The target is dynein light chain Tctex-type 1 from Entelegynae.

Target sequence: MGKVQFPADVVSDIIKSVIREVFEQAKDVYPEIFAEKWAALIEEKVLWNLSKLNNPFNYIVCCAIMQKNGAGLHCISSCYWDDSTDGSCTIRWENFYLNCIVTVYGMSI

Starting antibody Fv, with VH and VL each numbered sequentially: VH: QVQLVQSGAEVKKPGASVKVSCKASGYTSDVYYIHWVRQAPGQGLEWMGYIFLYFLTTKYNEKFKGKATMTSDTSASTAYMELSSLRSDDTAVYYCARKDLFSLINVLYWGQGTTVTVSS VL: DIVMTQSPSTLSASVGDRVTITCKASQSIFFYLAWYQQKPGKAPKLLISDVSNLLSGVPSRFSGSGSGTEFTLTISSLQPDDFATYFCQQNYGYPWTFGQGTKLEIK

A model of the two together, with the target as the first chain:
Amino acid sequence: MGKVQFPADVVSDIIKSVIREVFEQAKDVYPEIFAEKWAALIEEKVLWNLSKLNNPFNYIVCCAIMQKNGAGLHCISSCYWDDSTDGSCTIRWENFYLNCIVTVYGMSI
Amino acid sequence: QVQLVQSGAEVKKPGASVKVSCKASGYTSDVYYIHWVRQAPGQGLEWMGYIFLYFLTTKYNEKFKGKATMTSDTSASTAYMELSSLRSDDTAVYYCARKDLFSLINVLYWGQGTTVTVSS
Amino acid sequence: DIVMTQSPSTLSASVGDRVTITCKASQSIFFYLAWYQQKPGKAPKLLISDVSNLLSGVPSRFSGSGSGTEFTLTISSLQPDDFATYFCQQNYGYPWTFGQGTKLEIK
């Protein structure tokens, strides 16, 4: 039978909703002292919501939070996997003070 | 573990104001929200807004802007909601509910409610 | 505002029955849905968070399911203590909104 493909649209919506939930709670000013806790919370909430999909995938969630200081950020990944089923989704979010990049990698079991 | 204790019932006349308190105890975190929710007699629940106790910032449901004012006394771990220019349709039970910022599970801890009766 | 619509508004049932209450959102709220039980004169009691996460101390006969726009609360074998009003609530967006309630009455 057909194999389940990485559900990119659903994963994208999950990432966006978690980012919105977490940073809306954090208000317009993001205290640097919470950055690690917020990154961990985003990763945990994304994994929590992915687990509710009950898809046959292993997931890796990466969250980067960088204070805006004039330096650029470039983030690139390469994957050795099954191109027909596996996939990834990256969402970038920012406000005046910080950049946040969340990537989910999904590998079919 | 988390306890929210609200002030007692109030009977007010139209045009008056009332200030409801909500004291949090039994928890060590100082990074949380107090949400306010009302329930008119025989009716459902309406979210009124919140105050975020760490930065003392607020968000109001547009329906209650100008009616409700949410504040806190950080030294007492107590949030307040003041209702102004009371009318008979402000008669309701008013609940506070706590949500911690860093909780994985979206759980609210509810106070017991404060009944406000507005009658002439 | 996200409108939460419950059905039915009133449900009559007997002890031992399996009951199902439905909640529909006017837009996707993903998994940001909670179920509450409320008895007269009491504050709402959270039963289920995040669609299906049963709170500690809540009997296992309660369960929740759904995603996106349609959600259900199920009581597998109704007990006398379960006669109450039930509300769904979305916490995806502000203002938070509640369903109109379902009153579960003894038949």

All structures and binding changes here are computed predictions, not laboratory measurements.

If the starting binder undergoes VH T58W+L101W, its complex with the target is predicted to form less readily. In the parent, VH Leu101 of CDR-H3 rests against target Gln25 and Trp38, while VH Thr58 of CDR-H2 has no lasting contact. The mutant cannot be placed reliably on the target. Tryptophan may be too bulky for the leucine's site, but either edit could be responsible, and neither is kept.

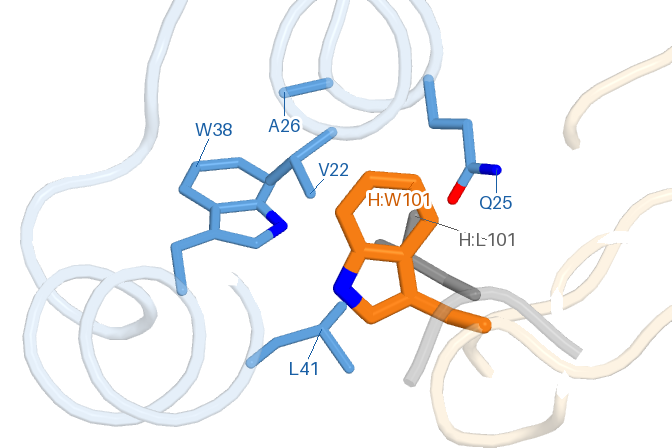
VH L101W, overlaid on the parent's pose near target Gln25, Trp38 and Leu41, with the old side chain gray, the new one orange and target residues blue. Here and below, any dashes link polar atoms that lie close in one sampled model; only those that persist from model to model count as bonds in the text.

The VH Y33S+N106Y mutant, set against the parent, is predicted to be a stronger binder. VH Tyr33 of CDR-H1 lies against target Gln25 and hydrogen-bonds to its backbone, whereas serine only grazes it. In CDR-H3, VH Asn106 brushes target Glu21 and Lys45, and tyrosine finds no regular partner. Neither edit adds a contact, so the gain has no obvious structural explanation. This mutant becomes the parent.

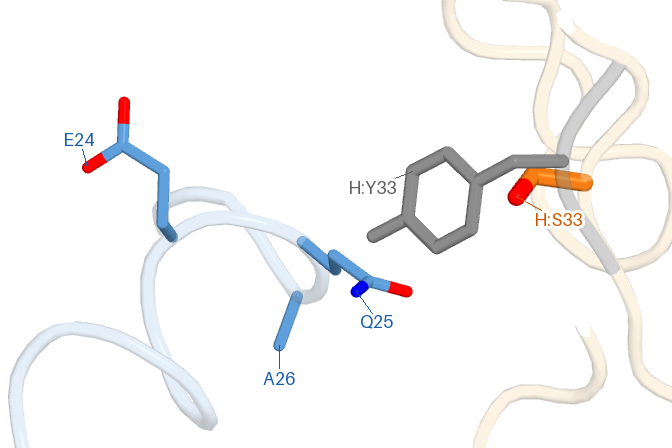
VH Y33S beside target Glu24, Gln25 and Ala26.

Against the parent, the VH Y106N mutant roughly ties on predicted affinity. Neither residue holds on to the target here. Because this reversion leaves VH Y33S as the only difference from the start, it points to the serine as the source of the previous gain, perhaps through less crowding around target Gln25. The parent keeps VH Tyr106.

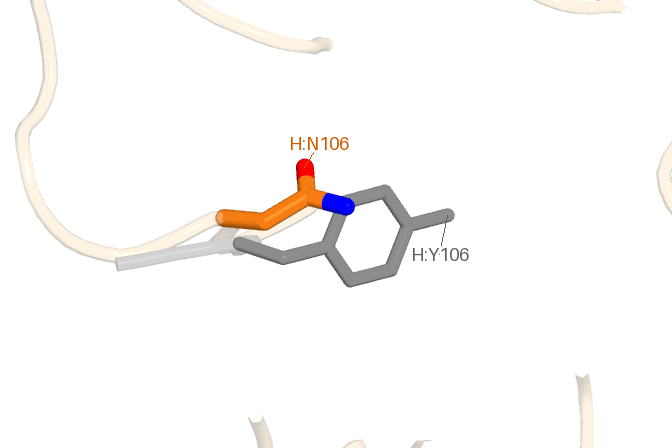
VH Y106N, with no target residue near enough to be drawn.

VH T57A + VL F31D probably leaves the binder holding the target far less tightly, according to the prediction. VH Thr57 of CDR-H2 has no stable contact in the parent, but VL Phe31 of CDR-L1 leans on target Asn49 and Lys52. No dependable pose emerges for the mutant. Trading a broad ring for a small, strongly hydrated carboxylate is the likelier cause, although the two edits are not tested separately. Both are dropped.

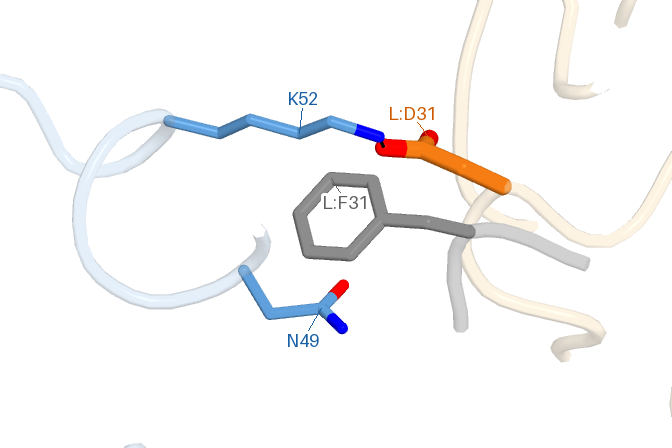
VL F31D near target Asn49 and Lys52.

Modeling suggests that, upon VH S103T + VL Y92W, the binder loses affinity. In CDR-H3, VH Thr103 preserves the serine's backbone hydrogen bond to target Lys45. In CDR-L3, VL Trp92 preserves the tyrosine's packing and backbone hydrogen bond with target Arg20, and also reaches Ser17. These contacts do not explain the loss, and they show that touching more of the target need not help. The parent stands.

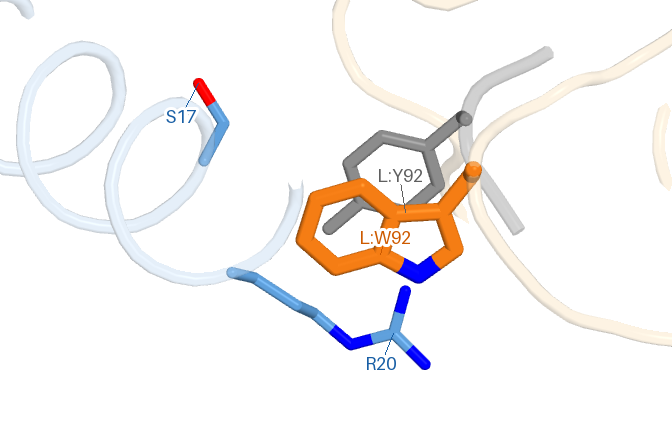
VL Y92W beside target Ser17 and Arg20.

If the binder undergoes VH F102G, the complex is expected to form far less readily. VH Phe102 of CDR-H3 nestles among target Phe34, Lys37 and Trp38, where two aromatic rings and a lysine's hydrocarbon stem suit a phenyl group. With glycine, the binding geometry becomes uncertain. Removing the side chain presumably empties this site and may also loosen the loop. Phenylalanine stays.

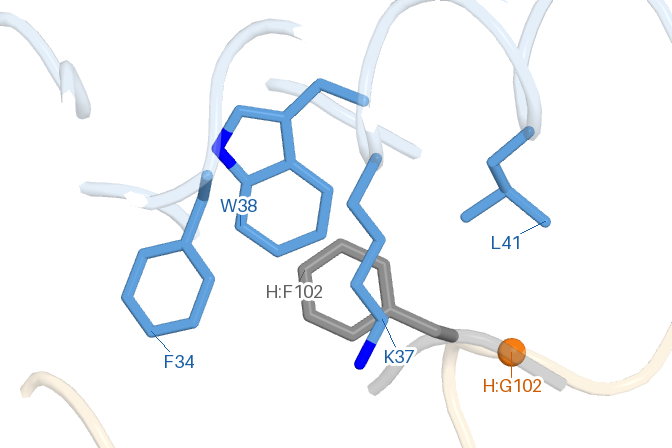
VH F102G among target Phe34, Lys37, Trp38 and Leu41.

The VH L104N mutant, set against the parent, is predicted to be a much weaker binder. VH Leu104, also in CDR-H3, lies across target Glu44, Lys45 and Trp48 and makes a backbone hydrogen bond to Lys45. The mutant has no trustworthy pose. Asparagine is close to leucine in size, so the likely problem is polarity: an amide is costly to bury without hydrogen-bond partners. The edit is discarded.

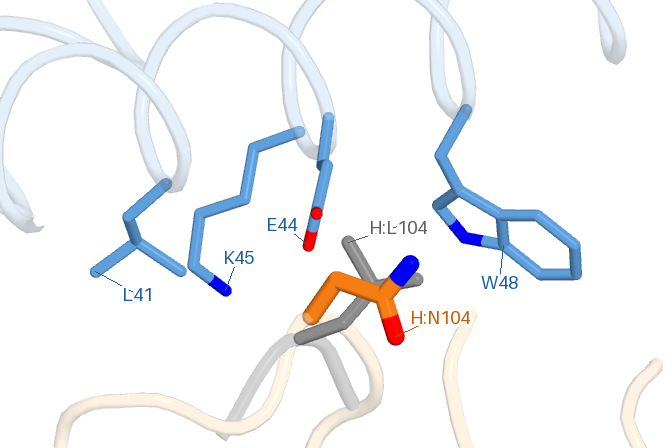
VH L104N near target Leu41, Glu44, Lys45 and Trp48.

Against the parent, the VL Y92F mutant comes out about even on computed affinity. Phenylalanine still rests on target Arg20, though the backbone hydrogen bond is no longer seen. The tyrosine hydroxyl therefore seems dispensable, with the ring alone enough for packing. The parent retains VL Tyr92.

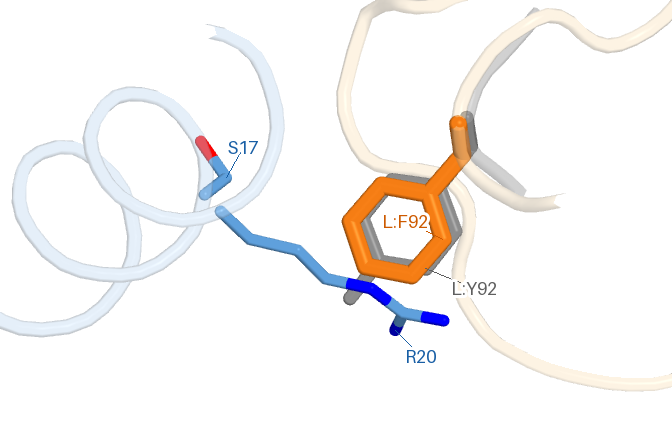
VL Y92F beside target Ser17 and Arg20.

VL F30L is expected to leave the binder gripping the target much more tightly. In CDR-L1, VL Phe30 contacts target Asp13 and Ser17. Leucine keeps Asp13 but exchanges the polar Ser17 for the hydrophobic Ile14. A branched aliphatic side chain plausibly fits this part of the helix better than a flat ring does. The mutant becomes the parent.

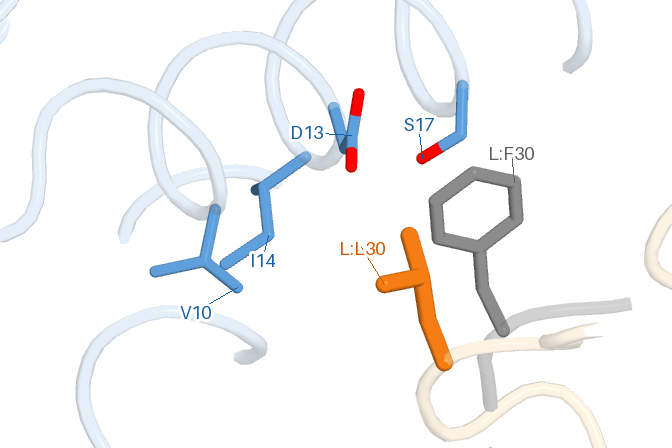
VL F30L near target Val10, Asp13, Ile14 and Ser17.

Modeling suggests that, upon VL N53I, the binder loses affinity. Both asparagine and isoleucine at this CDR-L2 position touch target Trp48, but in the mutant nearby VL Asp50 stops packing against that tryptophan. The branched isoleucine may disturb the local fit, so greater hydrophobicity is no guarantee of improvement, even beside an aromatic ring. Asparagine stays.

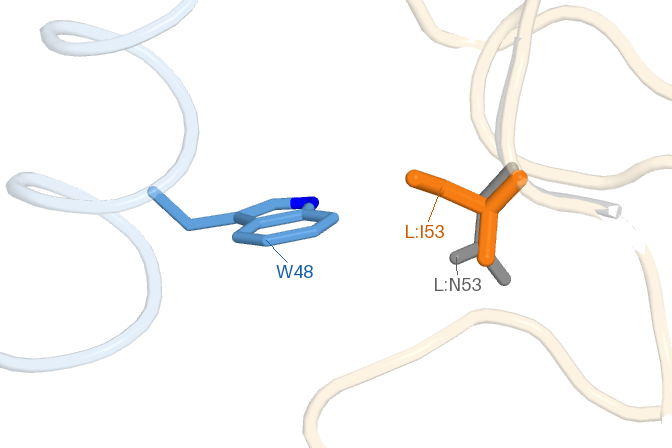
VL N53I beside target Trp48.

If the binder undergoes VH Y50R+F55V, the complex is predicted to form less readily. Both positions lie in CDR-H2. VH Arg50 replaces the tyrosine's packing against target Gln25 with a salt bridge to Glu24, but VH Lys59 loses its own bridge to that glutamate. VH Phe55 covers target Ala26, Pro31 and Phe34, whereas valine meets Asp28 and Val29. VL Tyr92 also stops packing against target Arg20. One salt bridge seems merely to displace another while aromatic packing is lost, though the cost cannot be divided between the edits. Neither is kept.

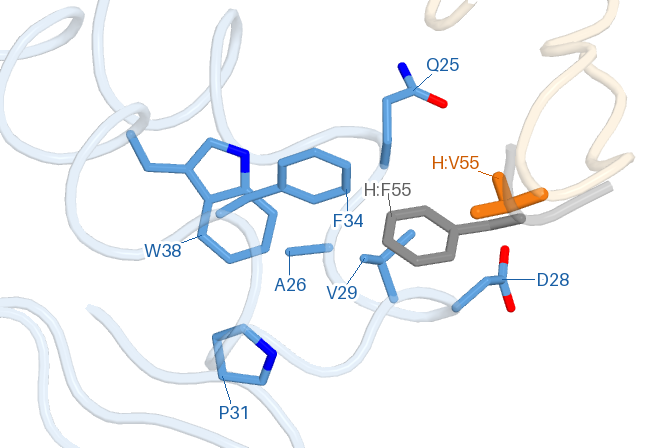
VH F55V near target Ala26, Asp28, Val29, Pro31 and Phe34.

The VH F55M + VL F31Y mutant, set against the parent, is modeled as a far weaker binder. VH Met55 contacts only target Val29, giving up Ala26, Pro31 and Phe34. VL Tyr31 stays against target Lys52 and hydrogen-bonds to its backbone, but lacks the phenylalanine's contact with Leu53. Target Trp48 also loses packing from VH Leu104 and VL Asn53, and a hydrogen bond from VL Asp50. Two seemingly conservative edits appear to unsettle much of the interface, with neither isolated as the cause. The parent is unchanged.

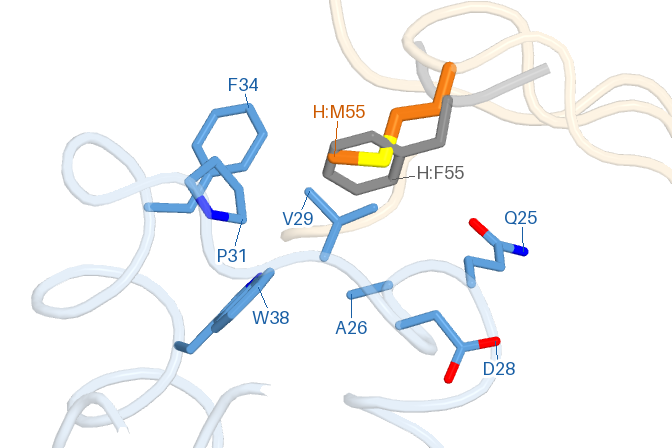
VH F55M near target Ala26, Val29, Pro31 and Phe34.

Against the parent, the VH F52N mutant wins on predicted affinity. VH Phe52 of CDR-H2 simply rests against target Gln25. Asparagine maintains that contact and adds a hydrogen bond, and VH Thr57 now settles against the same glutamine. As with VH Y33S, a smaller polar residue seems to accommodate Gln25 better than a ring. This mutant is carried forward as the parent.

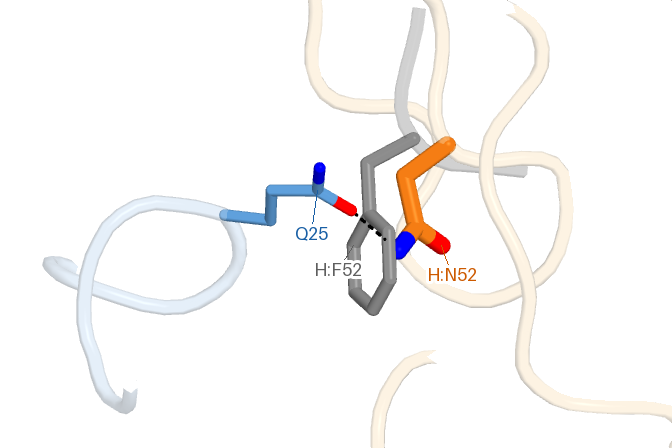
VH F52N beside target Gln25.

VL L30R is predicted to leave the binder attached far less tightly. Arginine keeps the leucine's contact with target Ile14 and hydrogen-bonds to Ser17, but it loses Asp13 and forms no salt bridge with it. Elsewhere, VL Phe31 parts from target Asn49 and Leu53, and VH Leu104 from target Trp48. The long, charged side chain may push this edge of the interface out of register. Leucine stays.

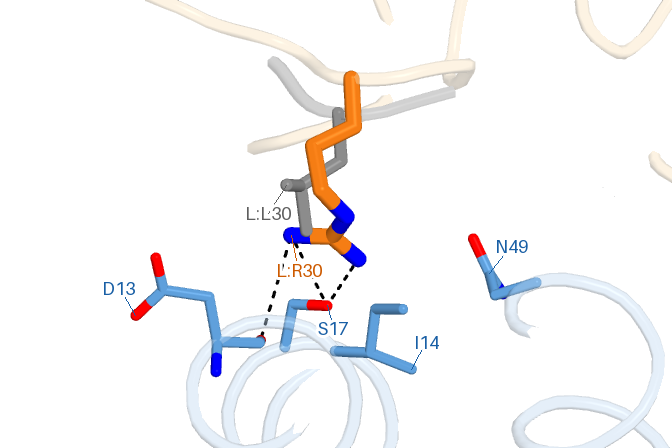
VL L30R near target Asp13, Ile14, Ser17 and Asn49.

Modeling suggests that, upon VL S52T, the binder retains about the same affinity. VL Ser52 of CDR-L2 only skims target Lys52, while threonine hydrogen-bonds to it. The new bond may do little more than replace one with water. The edit is not adopted.

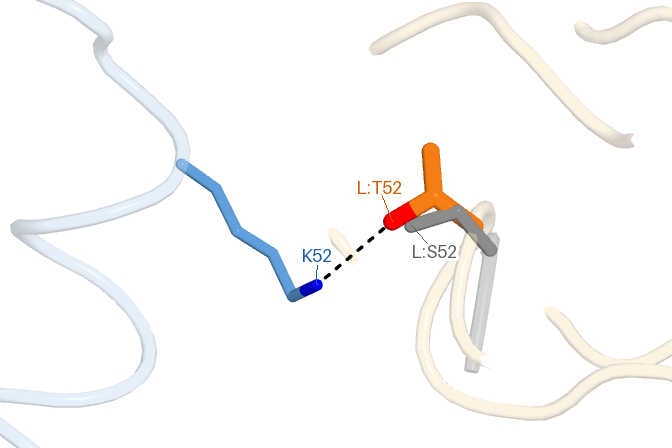
VL S52T beside target Lys52.

The best design overall carries VH Y33S+F52N+N106Y and VL F30L. It is predicted to bind far better than the start, and its interface is modeled with confidence.

Final sequence: VH: QVQLVQSGAEVKKPGASVKVSCKASGYTSDVYSIHWVRQAPGQGLEWMGYINLYFLTTKYNEKFKGKATMTSDTSASTAYMELSSLRSDDTAVYYCARKDLFSLIYVLYWGQGTTVTVSS VL: DIVMTQSPSTLSASVGDRVTITCKASQSILFYLAWYQQKPGKAPKLLISDVSNLLSGVPSRFSGSGSGTEFTLTISSLQPDDFATYFCQQNYGYPWTFGQGTKLEIK

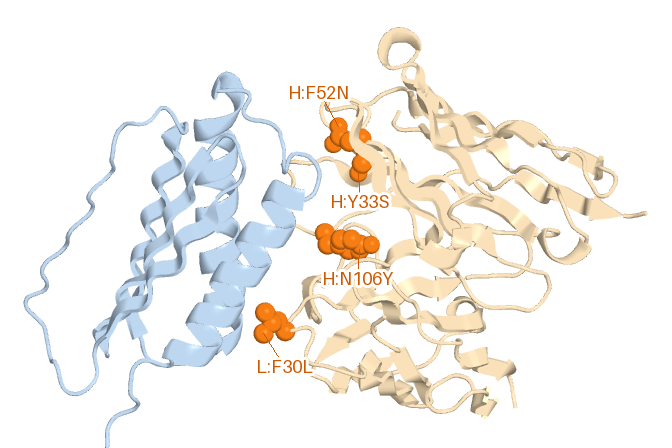
The whole final complex, with the target pale blue, the binder pale orange and the side chains that differ from the start as orange spheres.

Against this target's helices, the predictions favor well-fitted hydrophobic side chains. The clearest cases are an aromatic ring at VH 102 against target Phe34, Lys37 and Trp38, leucine at VH 104 against target Glu44, Lys45 and Trp48, and leucine at VL 30 against target Asp13 and Ile14. Phenylalanine also looks preferable at VH 55, by target Pro31 and Phe34, and at VL 31, by target Lys52 and Leu53, although that evidence comes only from paired edits.

Around the target's loop residue Gln25, the predictions favor small hydrogen-bonding side chains, namely serine at VH 33 and asparagine at VH 52. Next to these, VH Tyr50 and Lys59 engage target Glu24. There is some latitude at VH 106, VL 52 and VL 92, where the single edits tested make little difference.

The changes to avoid are stripping the ring from VH 102, making VH 104 polar, putting arginine at VL 30 or isoleucine at VL 53, and accepting a new hydrogen bond or salt bridge at the expense of existing packing, especially around target Trp48.